Biochemist: The target is a cysteine-rich CPCC domain-containing protein from Bacteroidota: MKEPKEHIDNIKVRRDFFQKNFDLKIGLQRTDVNSAEVLKNSCPVCGYLTLDERNAFDICGICFWEDDGIDDFEENEESGPNHMTLKEGRLIFQEAKSKLLNTKFNDNNLIEKLKNSFIKLDNFINQNNSTNEIIKLQNEILDLLTKNKVYGIEKLFSK

The starting design is a 63-residue minibinder: MRWRRSKPGGPNPIEVLRYLAENDIDGEEFAKLLVLGAWAYKNADEDPEAEAEADAFDEAVLQ

How does it sit?

Structural biologist: Its opening loop lays W3 against target I59, G61, F64 and T146. Helix 1 runs past target F64, N82 and I92, helix 2 meets F64 and the stretch around L145, and helix 3 reaches K149 and F157. All structures and binding effects here are computed, with no experimental test.

Biochemist: What happens with L to A at position 17 and L to R at position 33?

Structural biologist: Computed binding goes down sharply, and no reliable pose emerges. Binder L17 lay against target C63, I92 and A96, and binder L33 against target L156 and F157. Shrinking one hydrophobic contact and charging another could each hurt.

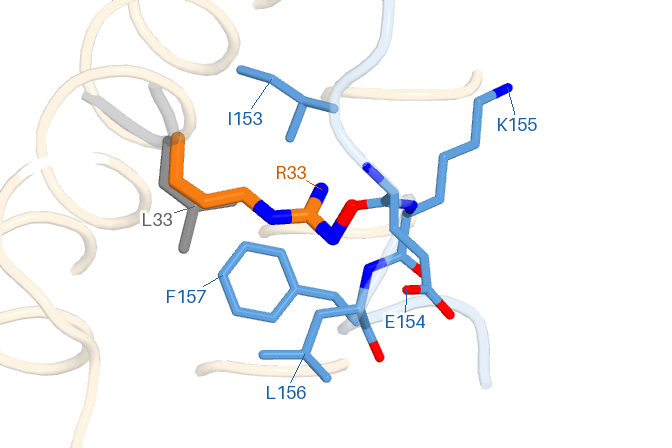
L to R at position 33, old side chain gray and new orange, with target I153 through F157 in blue. Here and below, any dashes link polar atoms that lie close in one sampled model; a bond that most other predictions lack is treated as absent in the text.

Biochemist: And A to L at position 21?

Structural biologist: It ranks better and becomes the best design so far. Alanine in helix 1 only grazes target E95 and K99, whereas leucine rests on I92, E95 and A96, probably filling space between the helices.

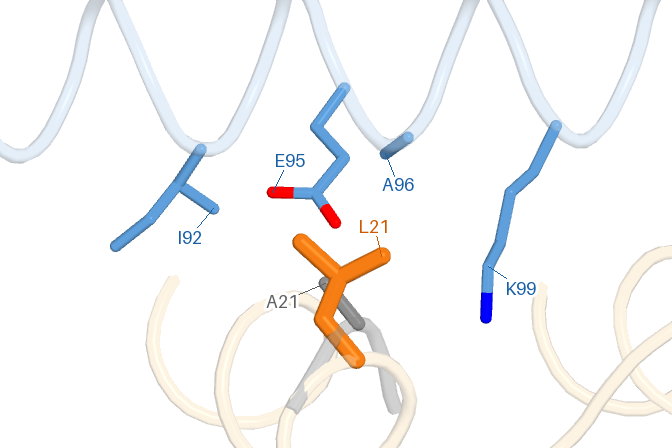
A to L at position 21, with target I92, E95, A96 and K99.

Biochemist: W to T at position 3, with W to D at position 39?

Structural biologist: That is far inferior by the score. Threonine gives up the loop's broad contact. In helix 2, aspartate touches target T146 but loses tryptophan's backbone hydrogen bond to L145 and its packing on N148 and K149. Either ring could be the costly loss.

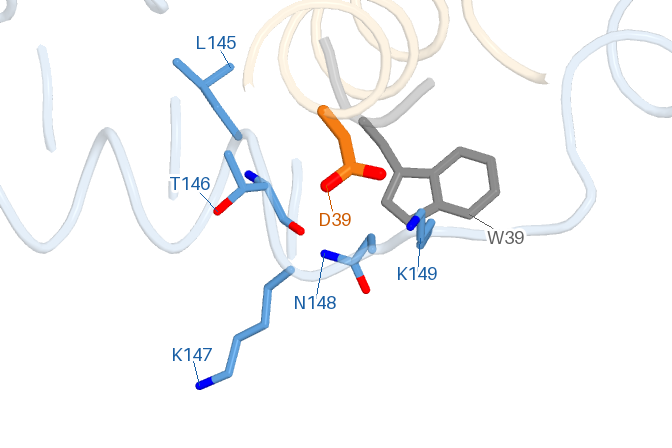
W to D at position 39, with target L145 through K149.

Biochemist: N to S at position 12, with L to F at position 34?

Structural biologist: Computed binding goes up, and both edits carry forward. The loop serine hydrogen-bonds to target N82, where asparagine bonded to E66. Phenylalanine in helix 2 keeps target F64 and adds L145, plausibly filling a hydrophobic site more fully. Their contributions can't be separated.

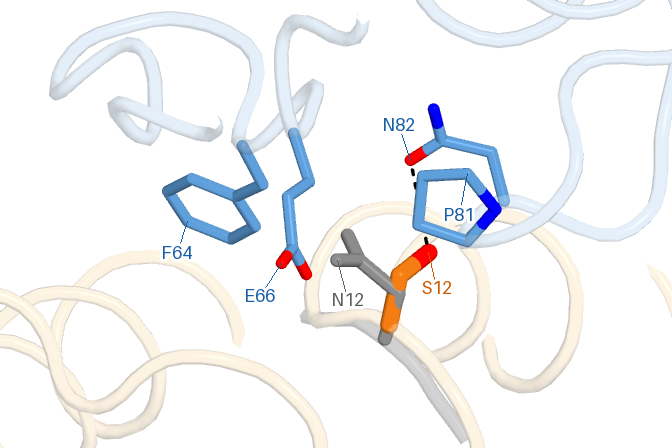
N to S at position 12, with target F64, E66, P81 and N82.

Biochemist: P to L at position 11, with L to N at position 21?

Structural biologist: This step ranks worse. Either residue at 11 only brushes target H83. Asparagine makes hydrogen bonds involving target I92 and K99, but these may not repay burying a polar group where leucine sat.

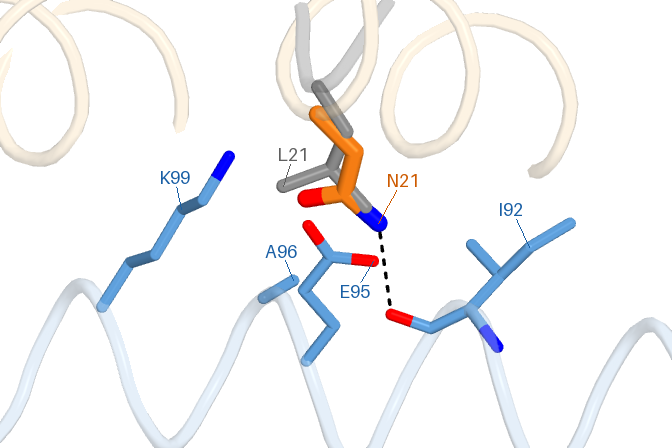
L to N at position 21, with target I92, E95, A96 and K99.

Biochemist: S to W at position 12, with G to Y at position 27?

Structural biologist: The pair is inferior by the score. Tryptophan trades target N82 for E66 and P81. Tyrosine lies on target K99, N102 and T103 but lacks glycine's backbone hydrogen bond to T103. Binder R5 and S6 also lose contacts, so the bulk may displace the loops.

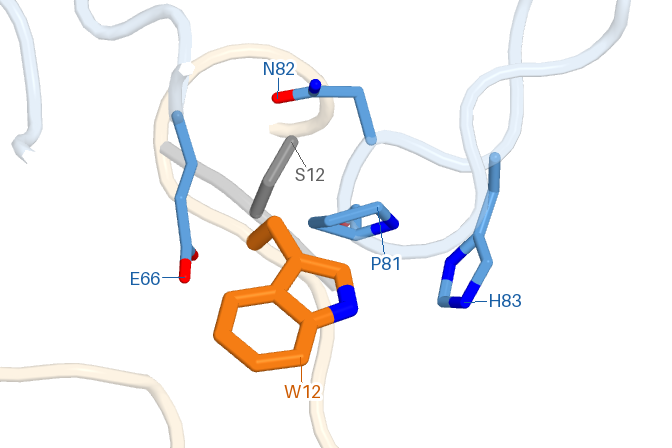
S to W at position 12, with target E66 and P81 through H83.

Biochemist: R to E at position 4, with S to E at position 12?

Structural biologist: Computed binding goes down. Position 4 has little contact either way. Glutamate at 12 loses the hydrogen bond to target N82 and sits near negatively charged E66, which suggests repulsion.

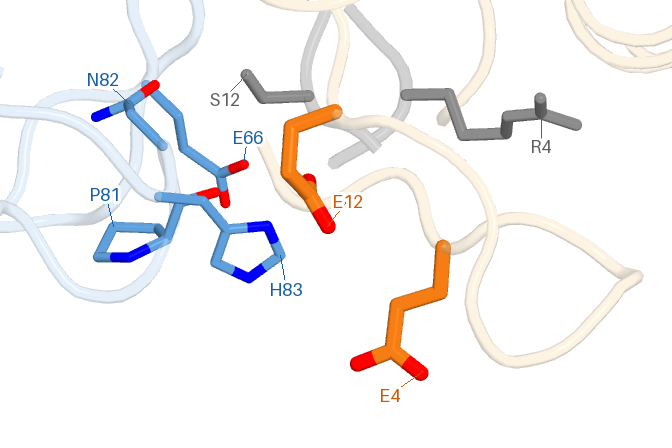
S to E at position 12 and R to E at position 4, with target E66 and P81 through H83.

Biochemist: What about K to A at position 42?

Structural biologist: It is superior by the score and is kept. Both residues touch target T146 from helix 2, so the contacts don't explain the gain.

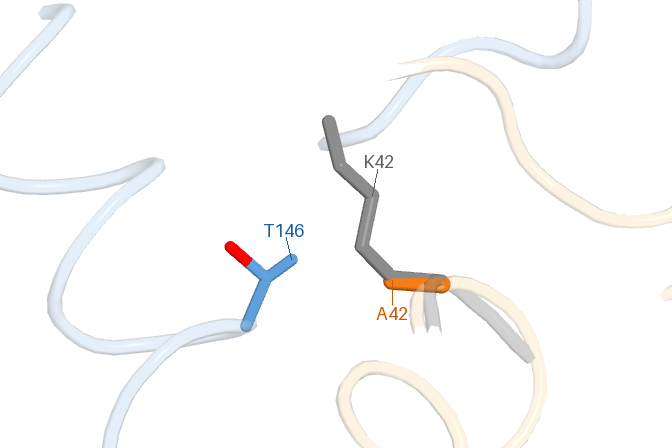
K to A at position 42, with target T146.

Biochemist: L to V at position 36?

Structural biologist: The rank is about the same, so leucine stays. This helix 2 position swaps one hydrophobic partner, target I153, for another, V150.

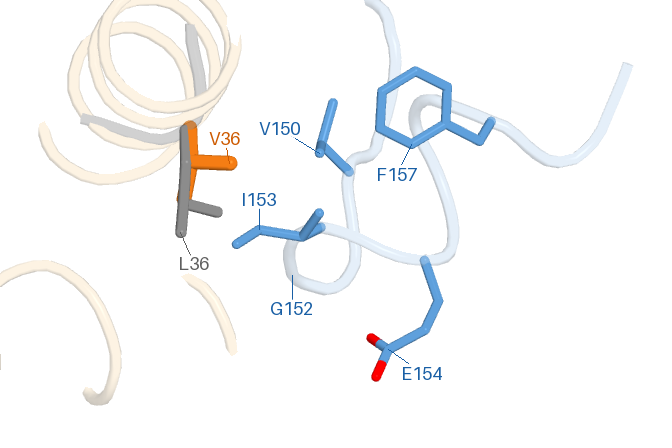
L to V at position 36, with target V150 and I153.

Biochemist: R to K at position 18, with L to N at position 36?

Structural biologist: Computed binding hardly moves, and neither is kept. Lysine leans on target I92 as arginine does. Asparagine loses leucine's hold on target I153, but binder E53 and F57 pick up that residue, perhaps compensating.

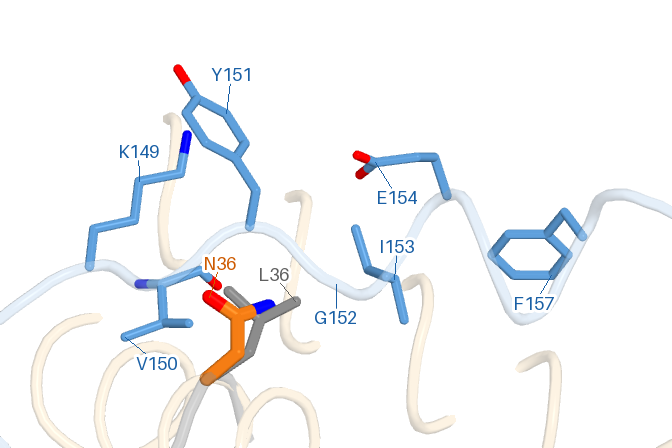
L to N at position 36, with target K149 through E154.

Biochemist: W to I at position 3, with G to Y at position 37?

Structural biologist: That ranks worse. Isoleucine keeps target I59, G61 and F64 but misses T146, while tyrosine in helix 2 gains packing on F64. Binder S6 also loses its hydrogen bonds to target E66. Either edit could be responsible.

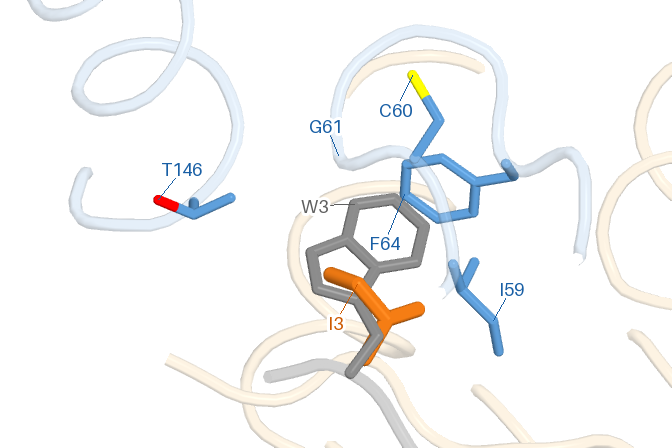
W to I at position 3, with target I59, G61, F64 and T146.

Biochemist: M to D at position 1, with E to V at position 53?

Structural biologist: It is about level with the best design so far, which stays. Methionine only skims target T146 and K147, and glutamate target E154. Neither replacement makes a lasting contact, so both positions seem peripheral.

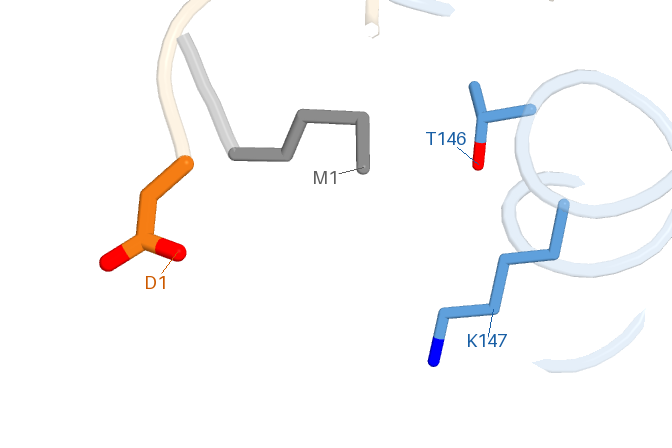
M to D at position 1, with target T146 and K147.

Biochemist: F to Y at position 34, with G to I at position 37?

Structural biologist: This step ranks better, and both edits carry forward. Tyrosine retains target F64 and L100, also contacts L114 and L145, and hydrogen-bonds to the backbone of I62, which likely satisfies its hydroxyl in nonpolar surroundings. Isoleucine presses on target F64, which glycine scarcely reached. Neither edit is tested alone.

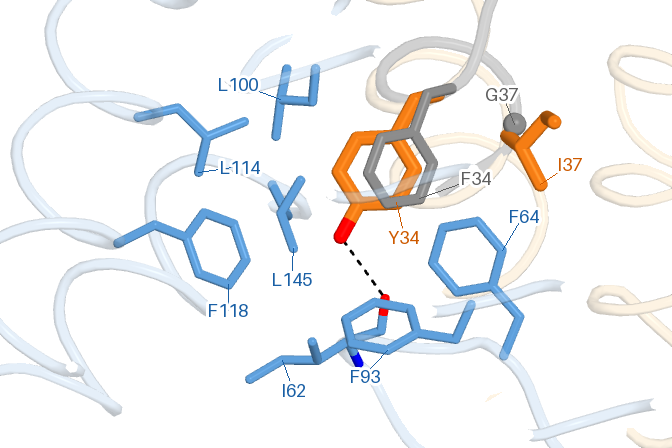
F to Y at position 34 and G to I at position 37, with target I62, F64, L100, L114 and L145.

Biochemist: R to V at position 5, with V to I at position 35?

Structural biologist: The score is essentially unchanged, so neither stays. Valine forfeits arginine's salt bridge to target D58 and hydrogen bonds to the backbone of A56 and F57. Isoleucine adds target L110 and L114 to L145 and V150, so a loss and a gain may cancel.

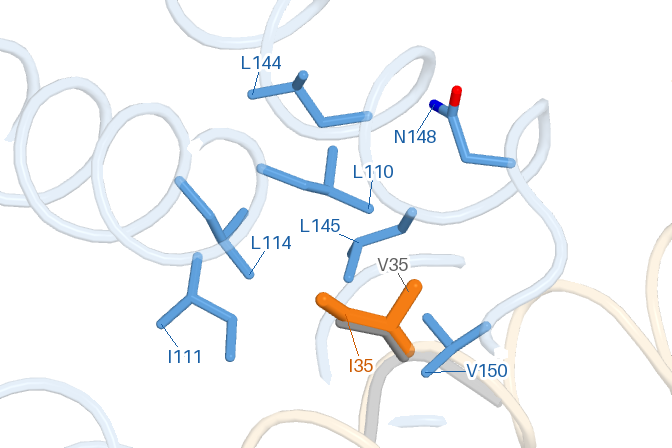
V to I at position 35, with target L110, L114, L145 and V150.

Biochemist: G to T at position 10, with N to Q at position 43?

Structural biologist: They rank about the same and are not kept. Position 10 remains at the fringe near target H83, and either amide at 43 hydrogen-bonds to the backbone of target T146.

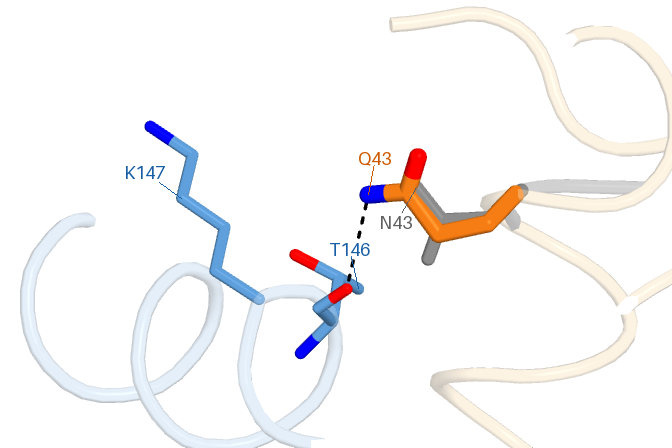
N to Q at position 43, with target T146 and K147.

Biochemist: I to V at position 25, with V to L at position 35?

Structural biologist: Computed binding holds steady, and the pair is set aside. Leucine adds target L110, I111 and L114, and valine's backbone bonds to target K99. However, binder L21 and D26 lose K99, possibly offsetting that.

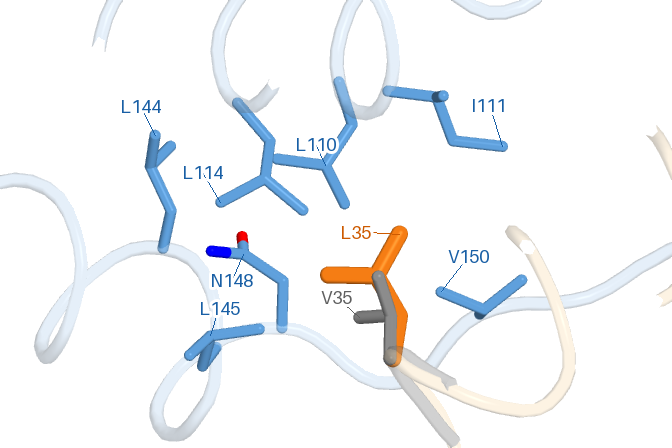
V to L at position 35, with target L110, I111, L114, L145 and V150.

Biochemist: W to Q at position 3, with L to Y at position 36?

Structural biologist: The result is inferior by the score. Glutamine retains only target I59, while tyrosine touches target K149 and I153 just as leucine does. The missing tryptophan is the likelier cause, though it isn't isolated.

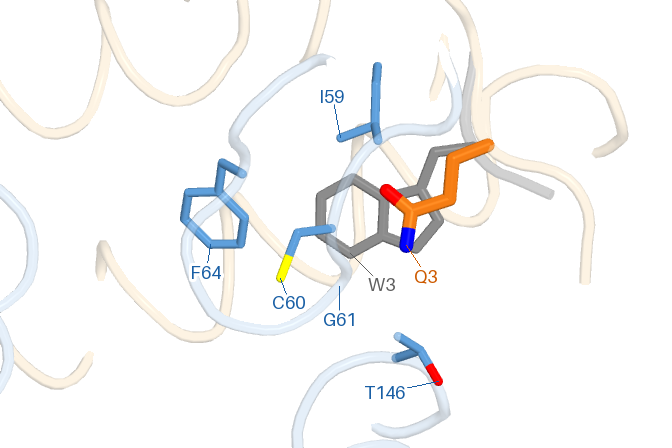
W to Q at position 3, with target I59, G61, F64 and T146.

Biochemist: E to N at position 15?

Structural biologist: The rank barely shifts, and glutamate stays. Its hydrogen bond from helix 1 to target H83 gives way to one with the backbone of N82, apparently an even trade.

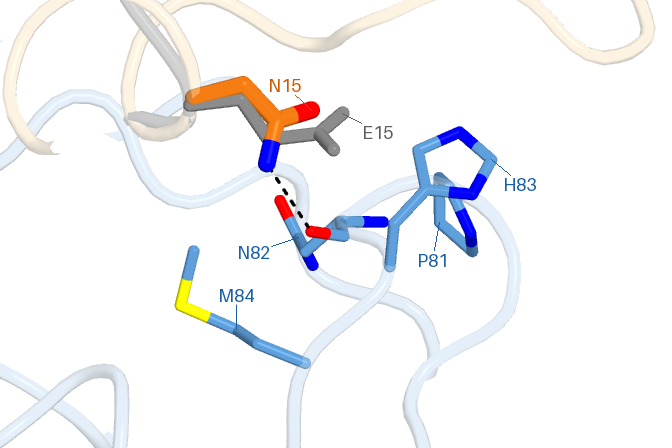
E to N at position 15, with target P81 through M84.

Biochemist: S to A at position 6, with L to M at position 17?

Structural biologist: It is roughly a tie, so neither is adopted. Alanine loses the side-chain hydrogen bond to target E66 but keeps the backbone one. Methionine holds target F64 and A96 and exchanges I92 for C63 and F93, preserving a hydrophobic contact.

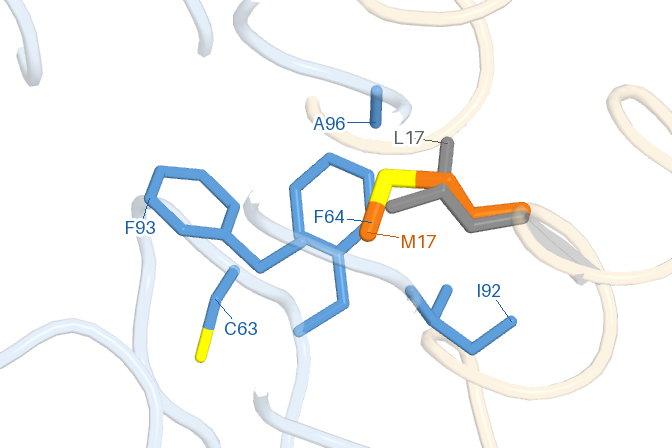
L to M at position 17, with target C63, F64, I92, F93 and A96.

Biochemist: Which design ranks highest overall?

Structural biologist: The one carrying S12, L21, Y34, I37 and A42, which ranks far better than the start and has a confidently predicted interface: MRWRRSKPGGPSPIEVLRYLLENDIDGEEFAKLYVLIAWAYANADEDPEAEAEADAFDEAVLQ

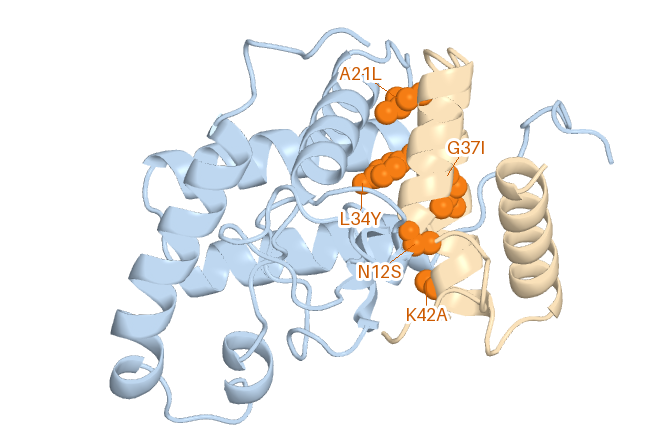
The final complex, target pale blue and binder pale orange, with side chains that differ from the start as orange spheres.

Biochemist: So what does this target want from a binder?

Structural biologist: The predictions favor hydrophobic cover around target F64 and L145, supplied by binder W3, I14, Y34 and I37, with Y34 also hydrogen-bonding to the target backbone and W39 lying alongside. They favor sizable nonpolar side chains at binder 17 and 21, against the target helix bearing I92, a small polar residue at 12, and alanine over lysine at 42. Binder positions 15 and 36 tolerate some variety, as 35 and 43 appear to.

They disfavor designs that replace binder W3, put bulk or negative charge at 12, or make 21 polar. The largest predicted losses come from shrinking 17 while charging 33, and from removing both tryptophans. Most of these edits come in pairs, so the preferences at single positions remain inferences.